# Editing a minibinder against a Sphingorhabdus MarR family regulator

The target was a DNA-binding MarR family transcriptional regulator from Sphingorhabdus.

Target sequence: MGLNDDQTEESSRAFNEALKRIFEFQESSDVQIVRKEGELLFLIKQEPRQPVKYYMNKSGMSARWFNEILKQLIASDLVIQEQCSEDSRRRLLR

Starting binder: SREEELFELIDRIIEFTDVGREVMRNGTPEERRRVIRILRRILSRIIEVYIEIIREELAEIGKSSASSIFDFFLFLLEN

Computed backbone of the complex, before any changes:
């Protein structure tokens, strides 16, 4: 009940800390431990509901590579593309 | 318990990333590859243990959502 929810939430925080440490290590050591798909997915989950172009620019991938990965993430139901309510030309990711 | 194992693994990865930075800066190519291999192994185990901890929540979300979360963790690891 509440104890299980608390343990799950604590476990999720610990897991996110491990990922943060790995991403910091990757950047400081110029190595790749996690796949680019995983890095993009984590970026979207940490900063949700930004424009697609925001993630493309921050990812540093070519437009072709980014779009291939994004298509895969959406097809796997890991990422949702939604239309911005204030500007229908703009798509957001979460 | 699985939670205790997870926290021990996370302590290990924190410690090893701290130590491993110096190896990545000053180590031989072989030493650097060993650091990367060890980090991937620890992270792989963290993912396995974490999936088992959240397994009940994955099942409650539904088949398609549970499958998608499972696929998410497959995307984390570089071969």
């Amino acid at each position: 009940m509440g104890l299980n929810d608390d343990q799950t939430e604590e476990s999720s925080r610990a897991f996110n800390e491990a990922l943060k440490r790995i991403f910091e290590f990757q950047e400081s050591s110029d190595v790749q431990i996690v796949r680019k798909e995983g890095e993009l997915l984590f970026l979207i989950k940490q900063e949700p509901r930004q424009p697609v172009k925001y993630y493309m620019n921050k990812s540093g991938m070519s437009a072709r590579w980014f779009n291939e990965i994004l298509k895969q993430l959406i097809a796997s139901d890991l990422v949702i593309q939604e239309q911005c309510s204030e500007d229908s030309r703009r798509r957001l990711l979460r | 318990s699985r939670e205790e194992e997870l926290f021990e693994l996370i302590d290990r990865i924190i410690e090893f990333t701290d130590v491993g930075r110096e190896v990545m800066r000053n180590g031989t190519p072989e030493e650097r590859r060993r650091v990367i291999r060890i980090l991937r192994r620890i992270l792989s185990r963290i993912i396995e243990v974490y999936i088992e901890i959240i397994r009940e929540e994955l099942a409650e979300i539904g088949k398609s959502s549970a499958s998608s979360i499972f696929d998410f963790f497959l995307f984390l690891l570089e071969n």

Every structure and effect described here was computed rather than measured.

## Arg40Ser, Ile47His, Tyr50Phe and Phe72Ala

Predicted affinity diminished versus the starting design. Binder position 40, in helix 2, lost its hydrogen bond to the backbone of target Gln32, His47 let go of target Phe15, and Ala72 barely reached the target's Leu41. Phe50 kept the tyrosine's packing but lacked the hydroxyl that had bonded to target Ser12. Any of these losses could have contributed.

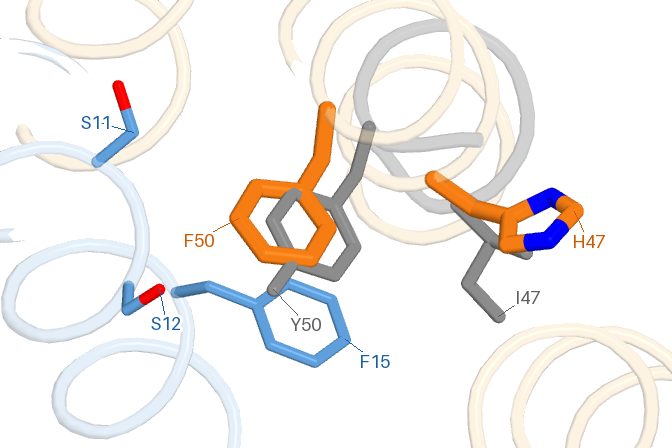
Tyr50Phe and Ile47His beside target Ser11, Ser12 and Phe15, with old side chains gray, new ones orange and target residues blue. In every panel, a dashed line is a polar contact in that particular model; some don't hold up in repeat predictions, and the text doesn't count them.

## Phe73Met

Against the running best, still the starting design, this edit left predicted binding about unchanged. The binder's Phe73, in helix 4, had rested on target Phe15, whereas methionine found no steady partner. That ring contact apparently counted for little in this pose, and the edit was not kept.

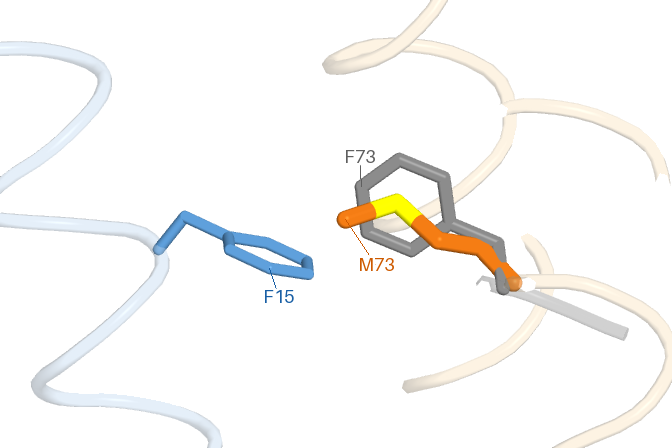
Phe73Met with target Phe15.

## Phe7Leu, Ile53Val, Ser64Phe and Glu78Lys

With these edits, predicted recognition of the target deteriorated. The binder's Phe7, in helix 1, had covered target Glu10, Ser11 and Ala14, but leucine only grazed Ala14. Val53 and Tyr50 drew back from target Ser11, and Phe64 found no lasting contact. Lys78 withdrew from target Arg35, plausibly through charge repulsion. The cost could not be assigned to one edit.

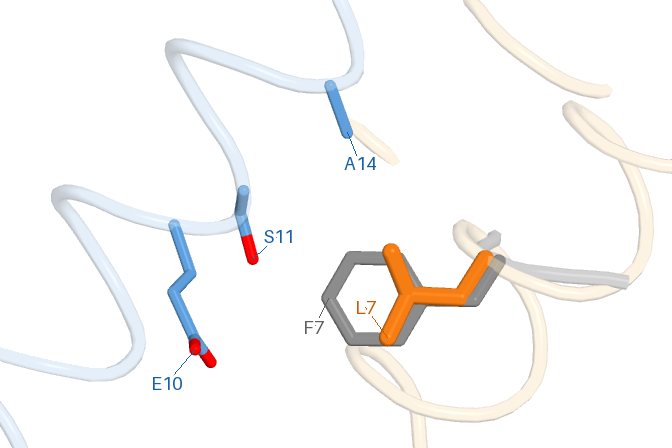
Phe7Leu with target Glu10, Ser11 and Ala14.

## Leu77Glu

Predicted affinity improved, and this mutant became the running best. The leucine, in the binder's C-terminal loop, had only brushed target Ile33, and glutamate made no steady contact, so the site itself did not explain the gain.

Elsewhere, binder Ser65 and Ser68 gained hydrogen bonds to target Ser76, and Asp71 gained a backbone-mediated one to target Arg35. Some packing on target Ile22 and Leu41 was lost. Replacing an underused hydrophobic side chain with one suited to water may have let the binder settle differently.

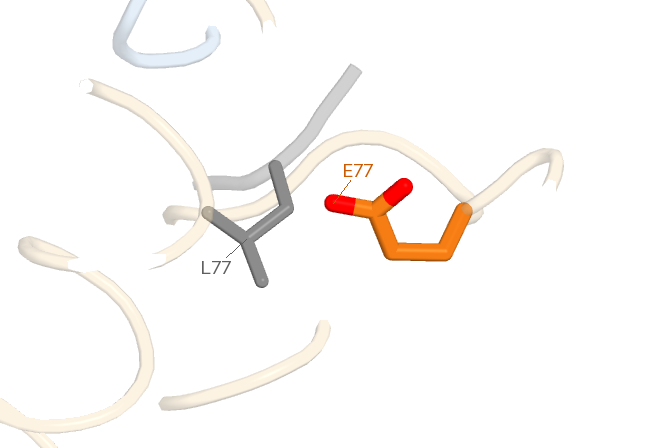
Leu77Glu, with the old binder laid onto the new pose and no target residue close enough to draw.

## Ile14Val, Asp18Gln, Arg21Ala and Ile36Val

This mutant was predicted to bind about as well as the running best and was not adopted. The valines preserved their packing, Val14 on target Arg21 and Val36 on target Val31 and Ile33. Gln18 gave up a salt bridge to target Arg21, while Ala21 lost a hydrogen bond to target Ser28 and most contact with Phe25. Those helix 1 contacts may have been dispensable, or their loss offset by removing the binder's Arg21 from beside the target's like-charged Arg21.

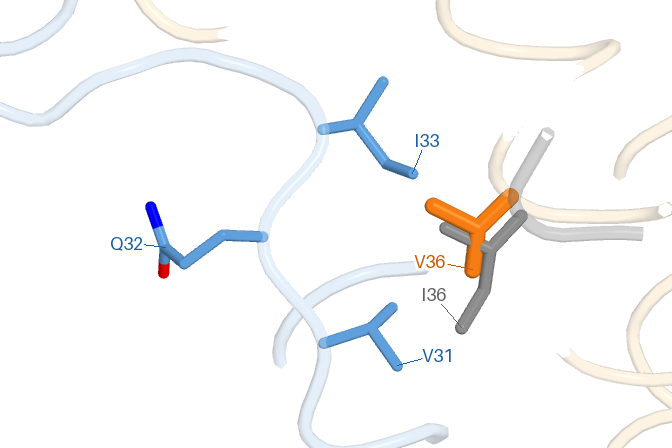
Ile36Val with target Val31, Gln32 and Ile33.

## Ile53Val

With this edit alone, modelled recognition continued essentially unaltered. Binder Ile53, in helix 3, had packed against target Ser11, which the shorter valine scarcely reached. This suggested that the earlier mutant containing Val53 had suffered from its other edits or their combination. Isoleucine stayed.

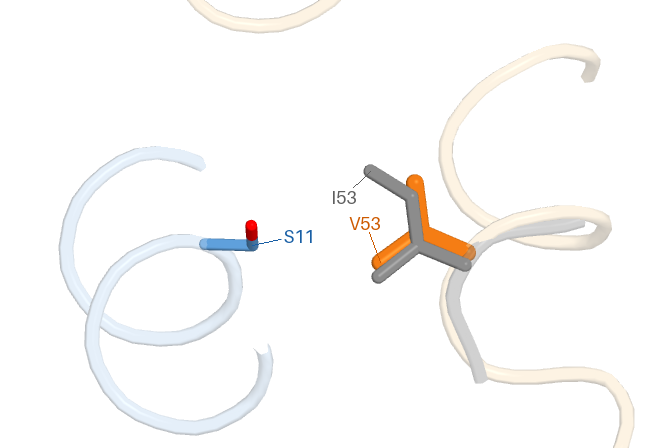
Ile53Val with target Ser11.

## Ile53Arg

Predicted affinity fell below that of the running best. Arginine formed a hydrogen bond to target Ser11, and backbone-mediated bonds appeared elsewhere, but binder Ser65 and Ser68 lost their bonds to target Ser76, and Arg40 left target Ile33. Since valine had been tolerated, the likelier problem was fitting a long, charged side chain into a site suited to a compact, nonpolar one.

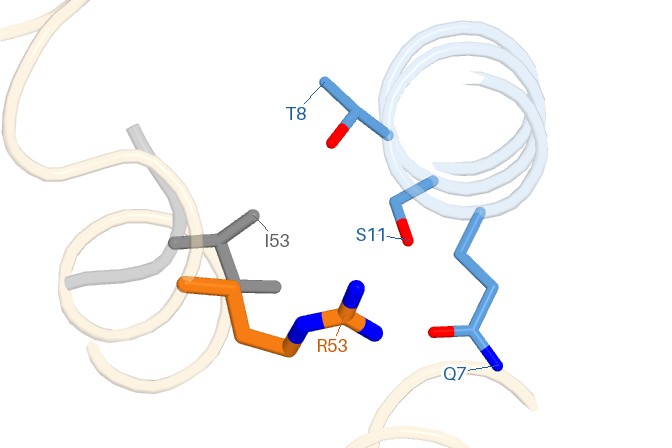
Ile53Arg with target Gln7, Thr8 and Ser11.

## Phe73Ile

Against the running best, this edit was predicted to make a poorer binder. By now the binder's Phe73 lay among target Leu19, Val34, Gly38 and Leu41, with a backbone hydrogen bond to Arg35. Isoleucine packed only on target Leu41 and Phe42 and lost that bond, and the serine bonds to target Ser76 disappeared too. A β-branched residue may have fitted less readily than flexible methionine, although methionine had been tested before the pose changed.

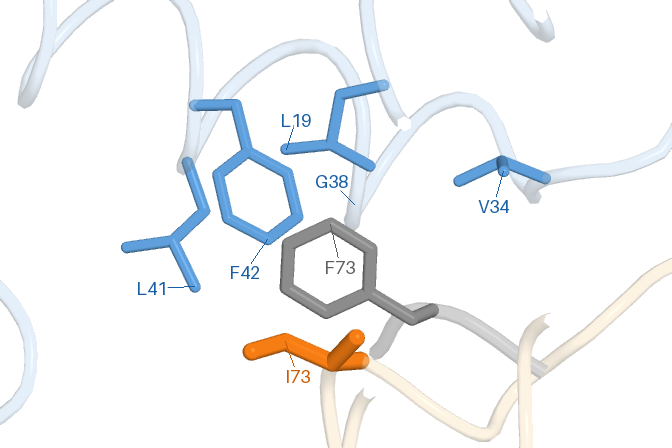
Phe73Ile with target Leu19, Val34, Gly38, Leu41 and Phe42.

## Asp18Glu

Recognition was predicted to carry on much as before. Either acid at this position in the binder's helix 1 formed a salt bridge with target Arg21, whose flexible side chain could presumably accommodate the extra methylene. Aspartate was retained.

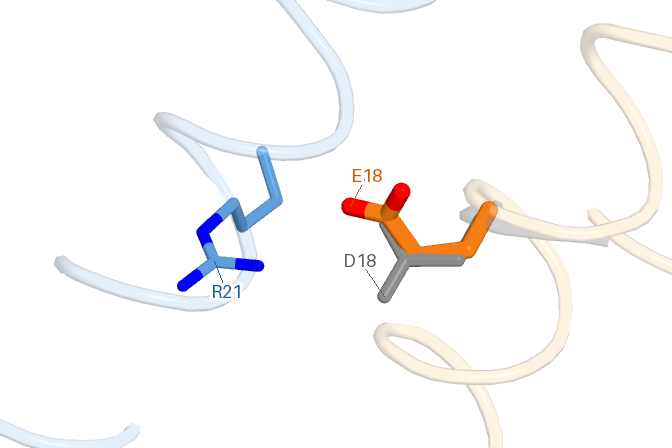
Asp18Glu with target Arg21.

## Asp71Lys

Predicted affinity held near that of the running best, which stood. Both residues at this position in the binder's helix 4 made a backbone-mediated hydrogen bond with target Arg35. A contact that does not rely on the binder's side chain would explain why even charge reversal mattered little.

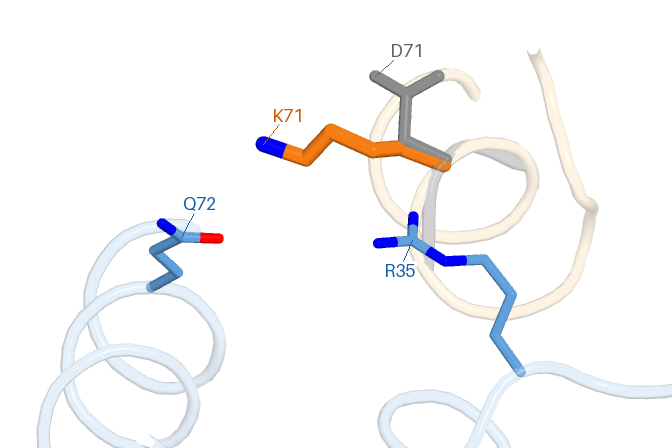
Asp71Lys with target Arg35 and Gln72.

## Tyr50Leu

This edit left a far poorer predicted binder than the running best. Tyr50, in the loop after the binder's helix 2, had packed on target Ser12 and Phe15 and hydrogen-bonded to Ser12. Leucine kept only Phe15. Binder Ile53 also shifted from target Ser11 to Leu3, and hydrogen bonds to target Ser28 and Ser76 vanished. The tyrosine probably helped seat the whole binder, though this edit could not separate the ring's role from the hydroxyl's.

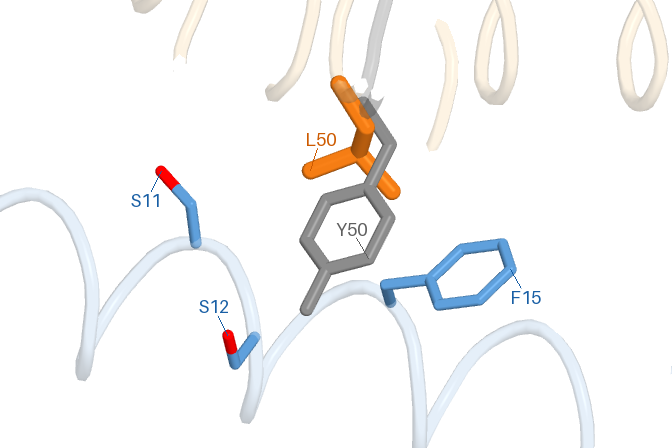
Tyr50Leu with target Ser11, Ser12 and Phe15.

## Leu43Phe

With this edit, predicted recognition stayed roughly level. From the binder's helix 2, leucine had touched target Val34, and phenylalanine reached Leu19 and Ile22 as well. The hydrophobic patch evidently had room for a ring, but binder Arg21 lost its bond to target Ser28, perhaps cancelling any benefit. Leucine stayed.

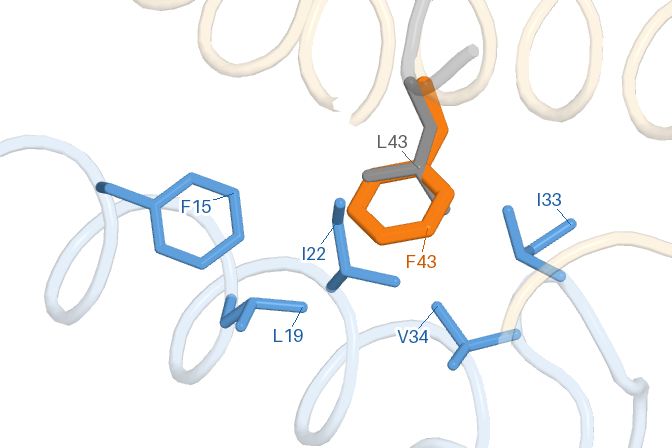
Leu43Phe with target Phe15, Leu19, Ile22, Ile33 and Val34.

## Glu3Leu

Computed affinity was about the same as for the running best. Near the binder's N-terminus, glutamate had skimmed target Gln7 and Ser11, and leucine packed on Ser11. A small polar residue at the interface edge probably offered little hydrophobic surface to bury, and the edit was dropped.

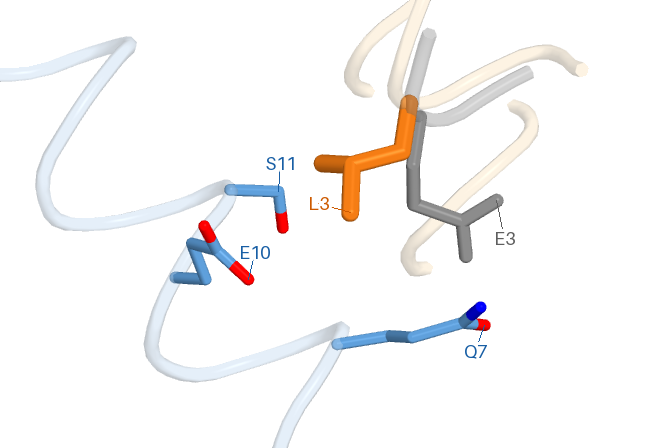
Glu3Leu with target Gln7, Glu10 and Ser11.

## Arg40Leu

Set against the running best, this mutant was predicted to bind more weakly. Leucine preserved the arginine's packing on target Ile33 but could not hydrogen-bond to the backbone of Gln32. Binder Ile36 also slipped off target Ile33, and contacts with target Phe25 and Ser76 were lost. Serine had likewise forfeited the Gln32 bond, consistent with this target loop favoring a long hydrogen-bond donor.

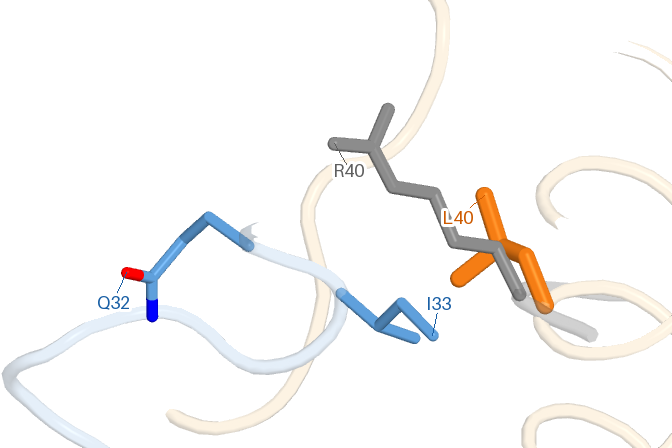
Arg40Leu with target Gln32 and Ile33.

## Ile51Pro, Glu57Ala, Ile69Leu and Phe75Tyr

With these edits, predicted recognition improved, and all were carried into the new running best. Binder Glu57, in helix 3, had hardly met target Thr8, whereas alanine packed on target Phe15, joined by Ile53 and Ile54. Leu69 stayed on target Leu78, Tyr75 still lay along target Gln32 to Arg35, and loop position 51 remained without a steady contact.

Losing a charge and introducing a proline may have let helix 3 close around target Phe15, but no edit was tested alone. Binder Ile47 left that ring, and Tyr50 lost its contacts with target Ser12, so that hydrogen bond was not essential here.

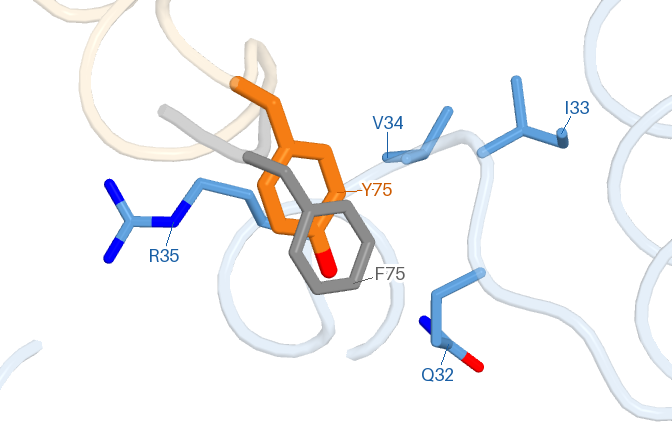
Phe75Tyr with target Gln32, Ile33, Val34 and Arg35.

## Thr17Ile, Leu39Phe, Leu43Pro and Ile53Asn

Predicted affinity dropped far below that of the running best, and the complex could not be modelled reliably. Binder Thr17 and Leu39 had flanked target Phe25, while Leu43 and Ile53 had packed on target Phe15. Proline could have disrupted helix 2, and asparagine put a polar group at a nonpolar site, but without a trustworthy structure these remained guesses.

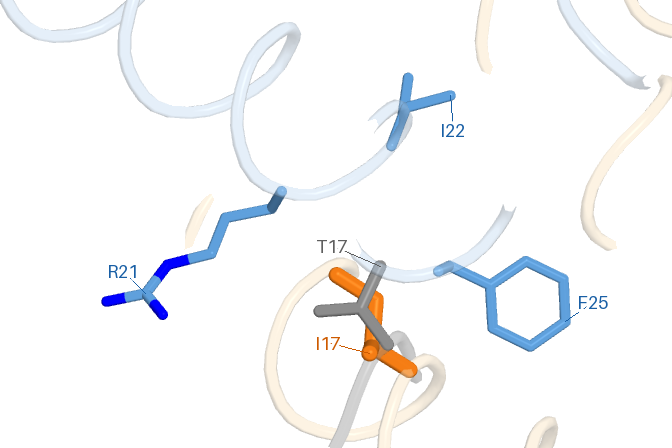
Thr17Ile with target Arg21, Ile22 and Phe25.

## The resulting design

The best design overall carried Ile51Pro, Glu57Ala, Ile69Leu, Phe75Tyr and Leu77Glu. It was predicted to bind better than the starting design, with a confidently modelled interface.

Final binder: SREEELFELIDRIIEFTDVGREVMRNGTPEERRRVIRILRRILSRIIEVYPEIIREALAEIGKSSASSLFDFFLYLEEN

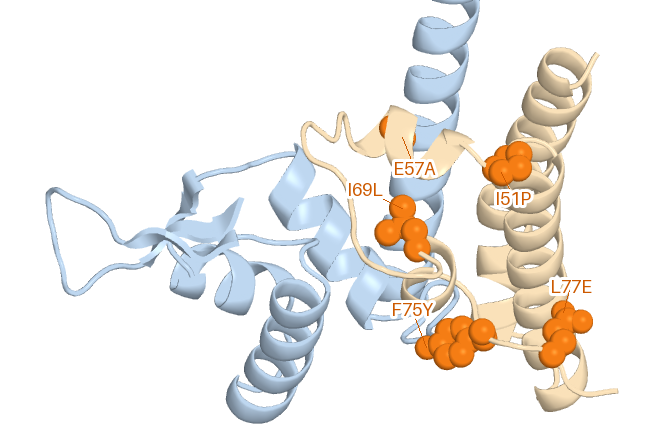
The final complex, with the target pale blue, the binder pale orange and side chains that differ from the start as orange spheres.

## What this target wants from a binder

The predictions favored nonpolar cover for the target's aromatic rings. Binder Leu43, Ile46, Ile53, Ile54 and Ala57 surrounded target Phe15, while Thr17, Met24, Val35 and Leu39 lay against target Phe25. Binder Phe7 covered target Ala14, and Phe72, Phe73 and Tyr75 lined the region from target Gln32 to Leu41.

Single edits gave the clearest guidance on binder side chains: tyrosine at 50, a long donor such as arginine at 40, phenylalanine over isoleucine at 73, a compact hydrophobe at 53, and glutamate over leucine at 77. Positions 3, 18 and 71 tolerated the changes tried, and 43 accepted a larger hydrophobe.

The predictions argued against leucine at 40 or 50, arginine at 53 and, less certainly, proline within helix 2. An added local contact was not enough to raise predicted affinity, and both gains came with rearrangements beyond the edited residues.